A binder for this site on a Bacillota glycosyltransferase family 2 protein had to satisfy two kinds of chemistry at once. One helix presented polar and charged side chains, which are costly to strip of water unless they find new partners. Beside it lay hydrophobic side chains and a strand whose backbone offered hydrogen bonds. The binder was a nanobody of 118 residues. No binding measurements enter this account: every structure and every effect was computed.

Target sequence: MSKVSIIVPIYKVENFLGRCINSIVNQSYKNLEIILVDDGSPDKCGVMIDEYKKSDSRIISLHKKNGGLSDARNYGMKYVTGEYVFFLDSDDYIELDTIEYLVENIKKTMLT

Starting nanobody: QVQLVEYGGGSVQAGGYLRLSCVASGSTSPPYIMGWYRQAPGKERELVASILDDGTIDYADSVKGRFTISRDNAKNTVYLQMNSLKPEDTAVYYCAAVLSLGSINLYWGQGTQVTVSS

Here is the predicted structure of the unmutated complex.
Amino acid sequence: MSKVSIIVPIYKVENFLGRCINSIVNQSYKNLEIILVDDGSPDKCGVMIDEYKKSDSRIISLHKKNGGLSDARNYGMKYVTGEYVFFLDSDDYIELDTIEYLVENIKKTMLT
Amino acid sequence: QVQLVEYGGGSVQAGGYLRLSCVASGSTSPPYIMGWYRQAPGKERELVASILDDGTIDYADSVKGRFTISRDNAKNTVYLQMNSLKPEDTAVYYCAAVLSLGSINLYWGQGTQVTVSS
């Protein structure tokens, strides 16, 4: 089973972050590497991702000086060990079967 | 189907330089991220440098000031200029590309050997 690394850049989204992370943790596709990148958030986000790490061993919580969305995504790439990478904005969420669907589709196109 | 092909690896003496290039063939638009990773024998793969389509760049601390990444979006090509090479830079260098944000596409090249002798 291929590993999918999910990178979530995080800045000032304490009211949305729980929904985002829970949508990843509860994915039907289980072989995930969950890379949460705190981009120097001034709110509770930094503490929140450290707490989520305690409850799911697939989570890597990272803290960096604020540098913006692209910088945070790029920072997450340093920690990727998966065969695939997915970027999810921290104020968004995904359907429970999203990653499974995407993996199935990429495997179909690779056979052509 | 996107394929990544690396060029420019080889052997040099410490203090020398090499320039790597990687062409992303089969892509109709510039990849969102292109970059270089390396893996020395018995070590984990590490990011060397990455560059986004908006020009955002990051480097591993071990190569800052010595390596320069750049890209040519018209050619779907990423370059790594490696100056002041050290024996510690000896590794297989892999090109990597992320095509877009709405997908899980991550592509790897076959790798090119860089050997730096003291």

Residues are numbered sequentially along each chain, without an antibody scheme. At the start, the nanobody's CDR2 lay along the target's helix at Ser70, Asn74 and Lys78, while CDR1 met the target's Arg73, Met77 and Phe87. CDR3 reached the strand around the target's Val85 and a second helix beyond it. Each round was built on, and compared with, the best design so far, called the working design.

The first round put tyrosine in place of Ile104 in CDR3, and the variant ranked lower. Isoleucine had nestled among the target's Tyr84, Phe86, Leu102, Val103 and Ile106. Tyrosine kept the backbone hydrogen bond to the target's Val85 but lost Tyr84 and Val103, and the nanobody's Thr56 and Leu106 also gave up contacts. A long, flat ring probably fitted this hollow less well than a compact, branched chain.

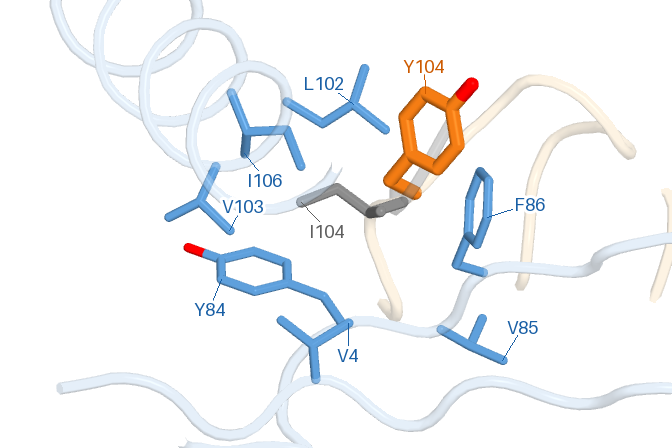
Tyrosine in place of Ile104 among the target's Tyr84, Phe86, Leu102, Val103 and Ile106, with the old side chain gray, the new one orange and target residues blue. In every panel, a dashed line is a polar contact in that particular model; the text follows the consensus of the predictions, so the two can differ.

Tyrosine in place of Ser50, in CDR2, was predicted to destabilize the complex severely. Serine had made a hydrogen bond to the target's Asn74. The variant could not be placed reliably on the target, so its contacts were unknown, but the ring may have been too large for the space.

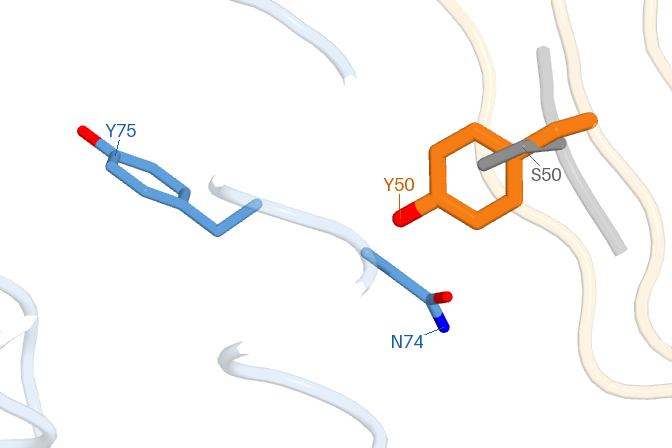
Tyrosine in place of Ser50, near the target's Asn74 and Tyr75.

Next came two CDR2 substitutions, isoleucine in place of Leu52 and proline in place of Thr56, which together scored above the working design. Isoleucine rested against the target's Ser70 and Asn74, as leucine had. Proline kept threonine's contact with Ser70 and added the target's Asp71 and a backbone hydrogen bond to Asn74. The nanobody's Tyr32 gained a hydrogen bond to Ser70, and its Ser50 a backbone bond to Asn74. The loop seemed to sit more snugly, though neither substitution could be credited alone. Both were carried forward.

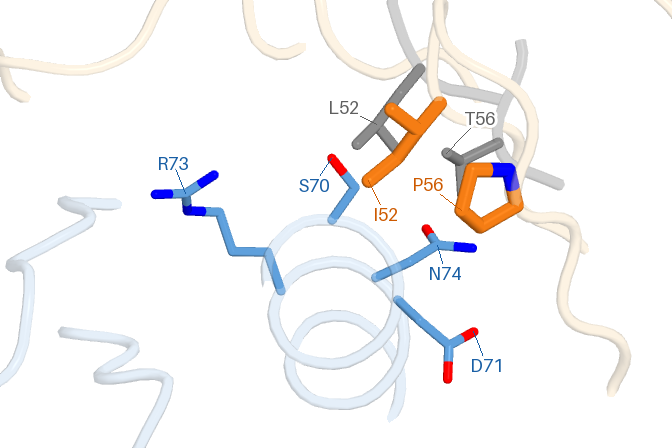
Isoleucine in place of Leu52 and proline in place of Thr56, beside the target's Ser70, Asp71, Arg73 and Asn74.

Glutamate in place of Ser50, combined with phenylalanine in place of Leu101 in CDR3, gave a far poorer predicted binder. Serine had been hydrogen bonded to the target's Asn74, and leucine had lain against the target's Arg73 and Phe87. Both replacements were larger, but no dependable model of the complex emerged to show whether one or both interfered.

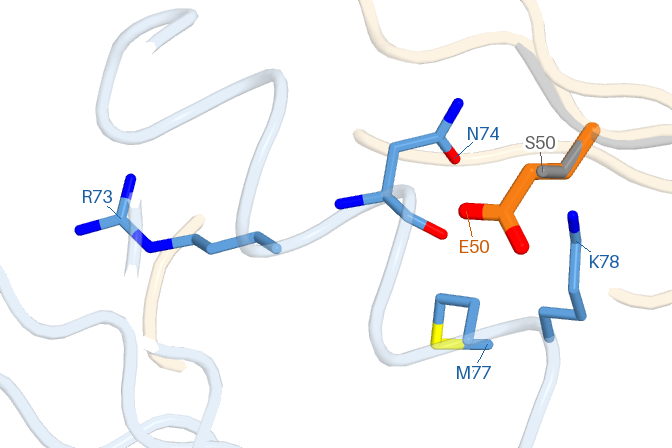
Glutamate in place of Ser50, laid onto the earlier design's pose near the target's Arg73, Asn74, Met77 and Lys78.

Aspartate in place of Ile52 was predicted to be harmful. Where isoleucine had pressed against the target's Ser70 and Asn74, aspartate only grazed them. The nanobody's Asp58 gained packing against the target's Lys78, but its Ile33 lost the target's Phe87. A carboxylate is expensive to take out of water, and this one apparently found no partner to repay the cost.

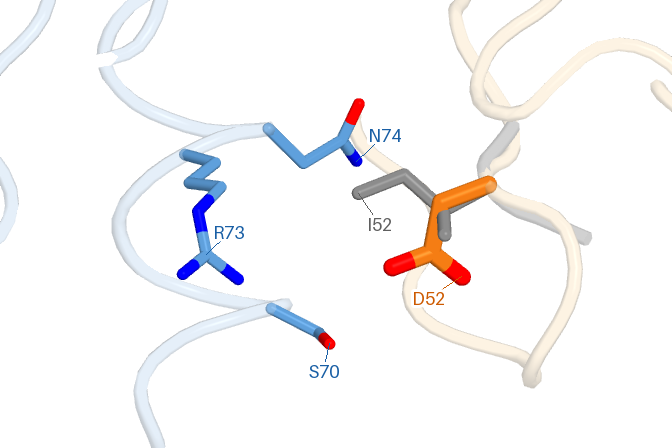
Aspartate in place of Ile52, near the target's Ser70, Arg73 and Asn74.

With valine in place of Asp58, also in CDR2, the design ranked higher. Aspartate had formed a salt bridge with the target's Lys78, whereas valine packed against both that lysine and the target's Asn74. Exposed salt bridges often contribute little because water competes for both charges, and covering lysine's hydrocarbon stem may have been worth more. Val58 joined the working design.

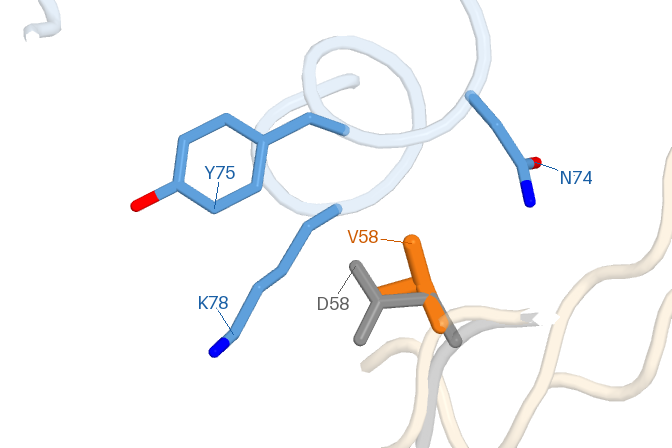
Valine in place of Asp58, beside the target's Asn74, Tyr75 and Lys78.

Leucine in place of Asn105, in CDR3, scored far below the working design. By this stage it was Asn105 that made the backbone hydrogen bond with the target's Val85. Leucine instead leaned on the target's Tyr84 and Ile106, the backbone bond passed to the nanobody's Ile104, and both Ile104 and its neighbor Leu106 lost Tyr84. The new hydrophobic side chain seemed to gain its contacts by displacing the rest of the loop.

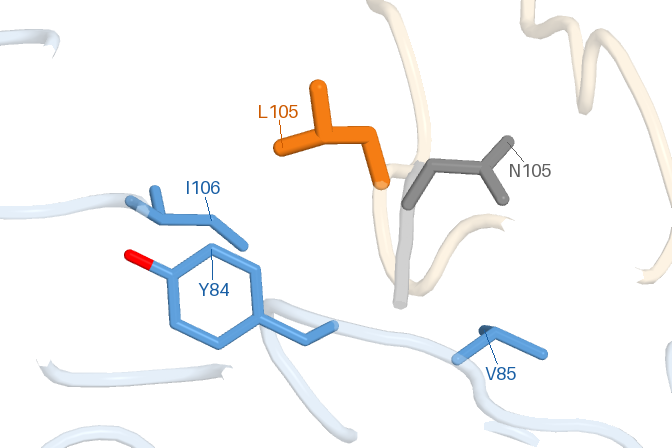
Leucine in place of Asn105, near the target's Tyr84, Val85 and Ile106.

Putting leucine in place of Tyr59 left the ranking about the same. Either side chain at this CDR2 position only brushed the target's Lys78, so there was probably little to gain or lose. The working design kept its tyrosine.

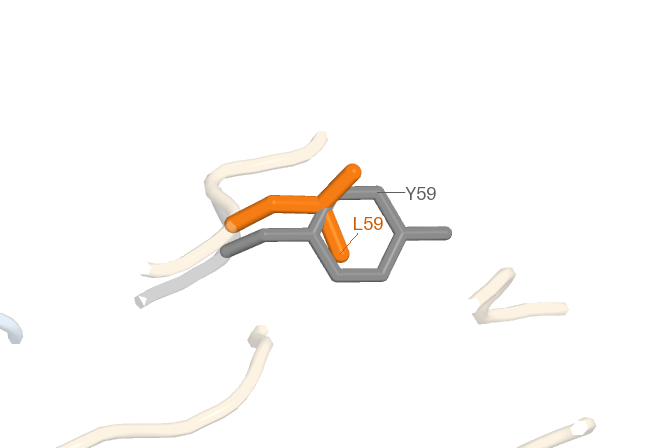
Leucine in place of Tyr59, with no target residue close enough to be drawn.

A round pairing glutamine in place of Ile52 with tyrosine in place of Val98, in CDR3, ranked much lower. Isoleucine had covered the target's Ser70 and Asn74, and valine the target's Met77. The variant's position on the target was too uncertain to interpret. Longer side chains might have crowded either spot, and the two effects could not be separated.

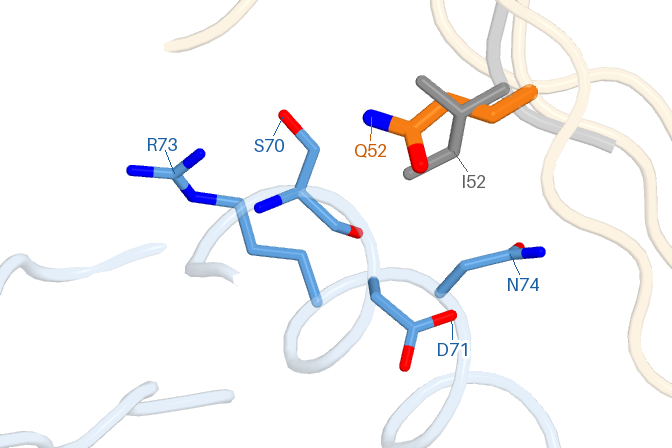
Glutamine in place of Ile52, near the target's Ser70, Asp71, Arg73 and Asn74.

Isoleucine in place of Pro56 was predicted to be harmless, though no improvement. It reproduced proline's packing against the target's Ser70 and Asp71 and the backbone hydrogen bond to Asn74, suggesting that these contacts did not need the rigid ring. Proline stayed.

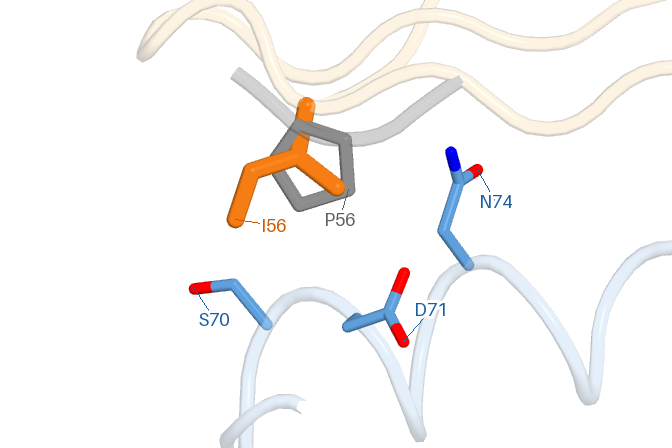
Isoleucine in place of Pro56, beside the target's Ser70, Asp71 and Asn74.

Asparagine in place of Ile51 in CDR2, together with arginine in place of Leu101, made a poorer predicted binder. Position 51 had little contact with the target's Asn74 before or after. Arginine kept leucine's packing against the target's Arg73 and Phe87 and added a salt bridge to its Asp89, but brought a positive charge close to Arg73. The nanobody's Tyr32 lost its hold on Arg73, and the backbone bond to the target's Val85 moved from Asn105 to Ile104. Charge repulsion was a plausible cause, although Asn51 could also have disturbed the nanobody's own packing.

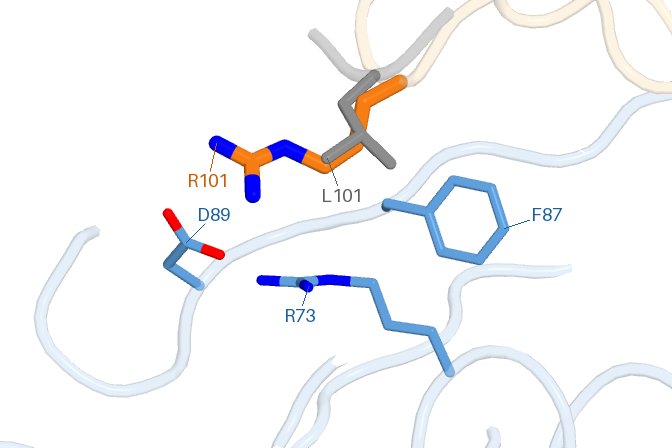
Arginine in place of Leu101, near the target's Arg73, Phe87 and Asp89.

Asparagine in place of Leu106, in CDR3, was predicted to be very harmful. Leucine had spanned the target's Glu83, Tyr84 and Val85, while asparagine reached only the latter two. The lost contact seemed small for so large an effect, and holding a polar amide against a largely nonpolar surface probably added to the cost.

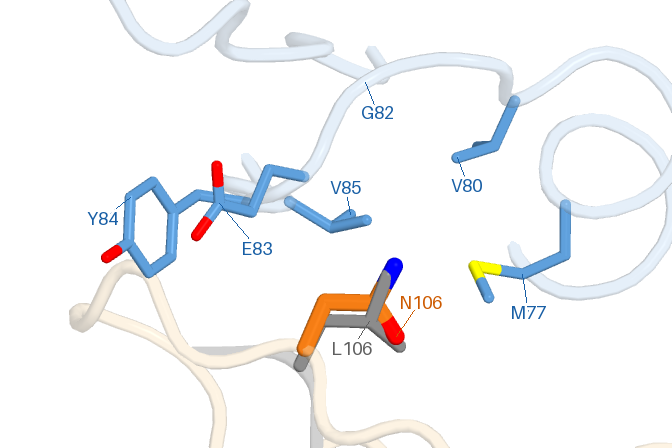
Asparagine in place of Leu106, near the target's Met77, Glu83, Tyr84 and Val85.

The variant with leucine in place of Ser50 scored far below the working design. Leucine touched the target's Met77 but forfeited serine's hydrogen bonds to Asn74. Elsewhere, the nanobody's Pro56 lost the target's Ser70, and its Asn105 lost the backbone bond to Val85. Considered with the earlier variants at position 50, this suggested a tight space suited to a small hydrogen bonding group.

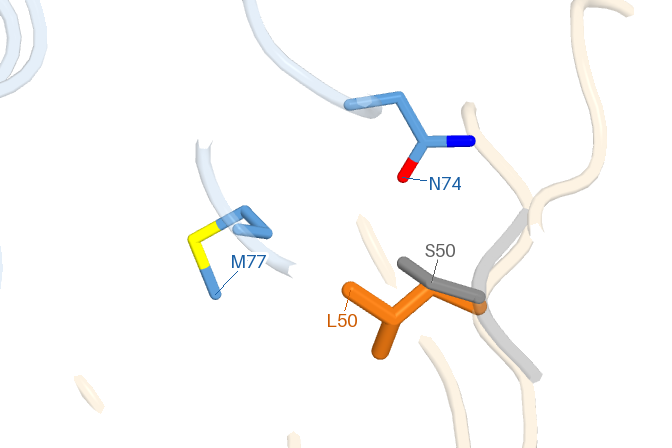
Leucine in place of Ser50, near the target's Asn74 and Met77.

Threonine in place of Ile52 was predicted to stabilize the complex and entered the working design. It packed against the target's Ser70 and Asn74 just as isoleucine had, so the contacts did not explain the gain. Threonine keeps isoleucine's branching near the backbone but is smaller and more polar, without aspartate's charge, which may have suited this polar stretch of helix.

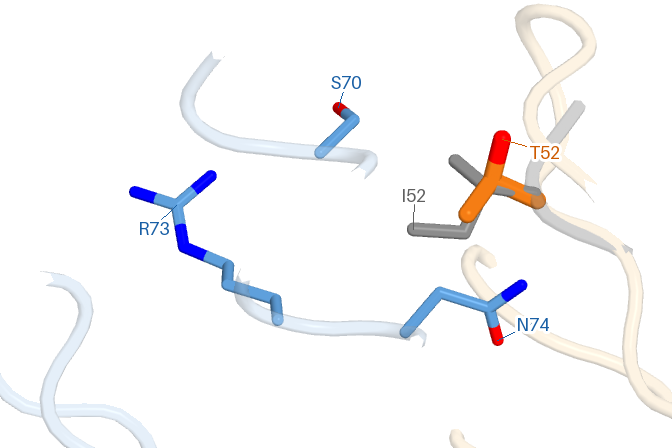
Threonine in place of Ile52, beside the target's Ser70, Arg73 and Asn74.

Phenylalanine in place of Tyr32, in CDR1, ranked lower. The ring still lay against the target's Arg73, but the hydrogen bonds to Ser70 and Arg73 disappeared. Because the two side chains differ only by a hydroxyl, the result pointed to the value of that group's bonds.

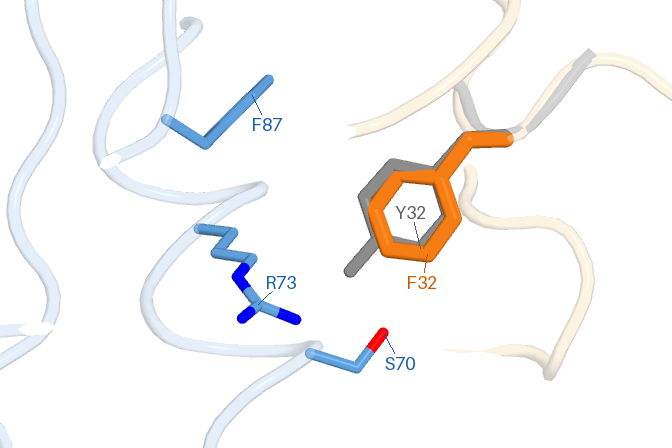
Phenylalanine in place of Tyr32, near the target's Ser70, Arg73 and Phe87.

Threonine in place of Pro56 restored the starting residue and scored about level with the working design, which kept proline. The packing against the target's Ser70 and Asp71 and the backbone hydrogen bond to Asn74 all persisted. This hinted that the earlier paired gain owed more to position 52, although the surrounding residues had changed since then.

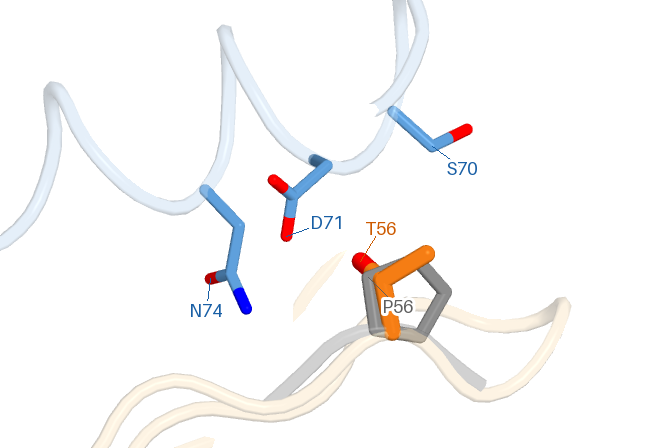
Threonine in place of Pro56, beside the target's Ser70, Asp71 and Asn74.

The best design overall carried Thr52, Pro56 and Val58, all in CDR2. It was a far better predicted binder than the starting nanobody, and its interface was modelled with confidence. In that model, Val58 also reached the target's Tyr75, and the framework residue Asp61 formed a salt bridge with the target's Lys78.

Final nanobody: QVQLVEYGGGSVQAGGYLRLSCVASGSTSPPYIMGWYRQAPGKERELVASITDDGPIVYADSVKGRFTISRDNAKNTVYLQMNSLKPEDTAVYYCAAVLSLGSINLYWGQGTQVTVSS

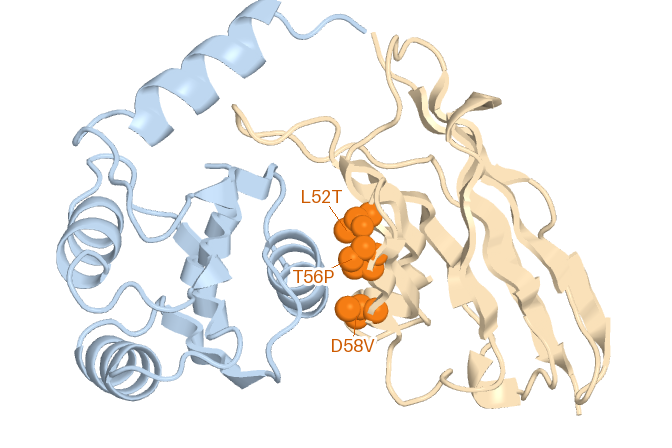
The whole final complex, with the target pale blue, the nanobody pale orange and the side chains that differ from the start as orange spheres.

Against the target's polar helix, the predictions favored compact, uncharged side chains: serine at nanobody position 50 to bond with Asn74, threonine at 52 against Ser70 and Asn74, and valine at 58 against Lys78. They also favored tyrosine at 32, with its hydroxyl bonded to the target's Ser70 and Arg73. Position 56 accepted proline, isoleucine or threonine, and 59 made little difference.

Toward the target's strand and hydrophobic surface, they favored aliphatic Ile104 and Leu106 on either side of Asn105, whose backbone paired with the target's Val85. The nanobody's Ile33, Val98 and Leu101 covered the target's Met77 and Phe87, though none was varied alone. The predictions argued against bulk at 50, a negative charge at 52, tyrosine at 104, leucine at 105, a polar amide at 106 and, less certainly, a positive charge at 101 beside the target's Arg73.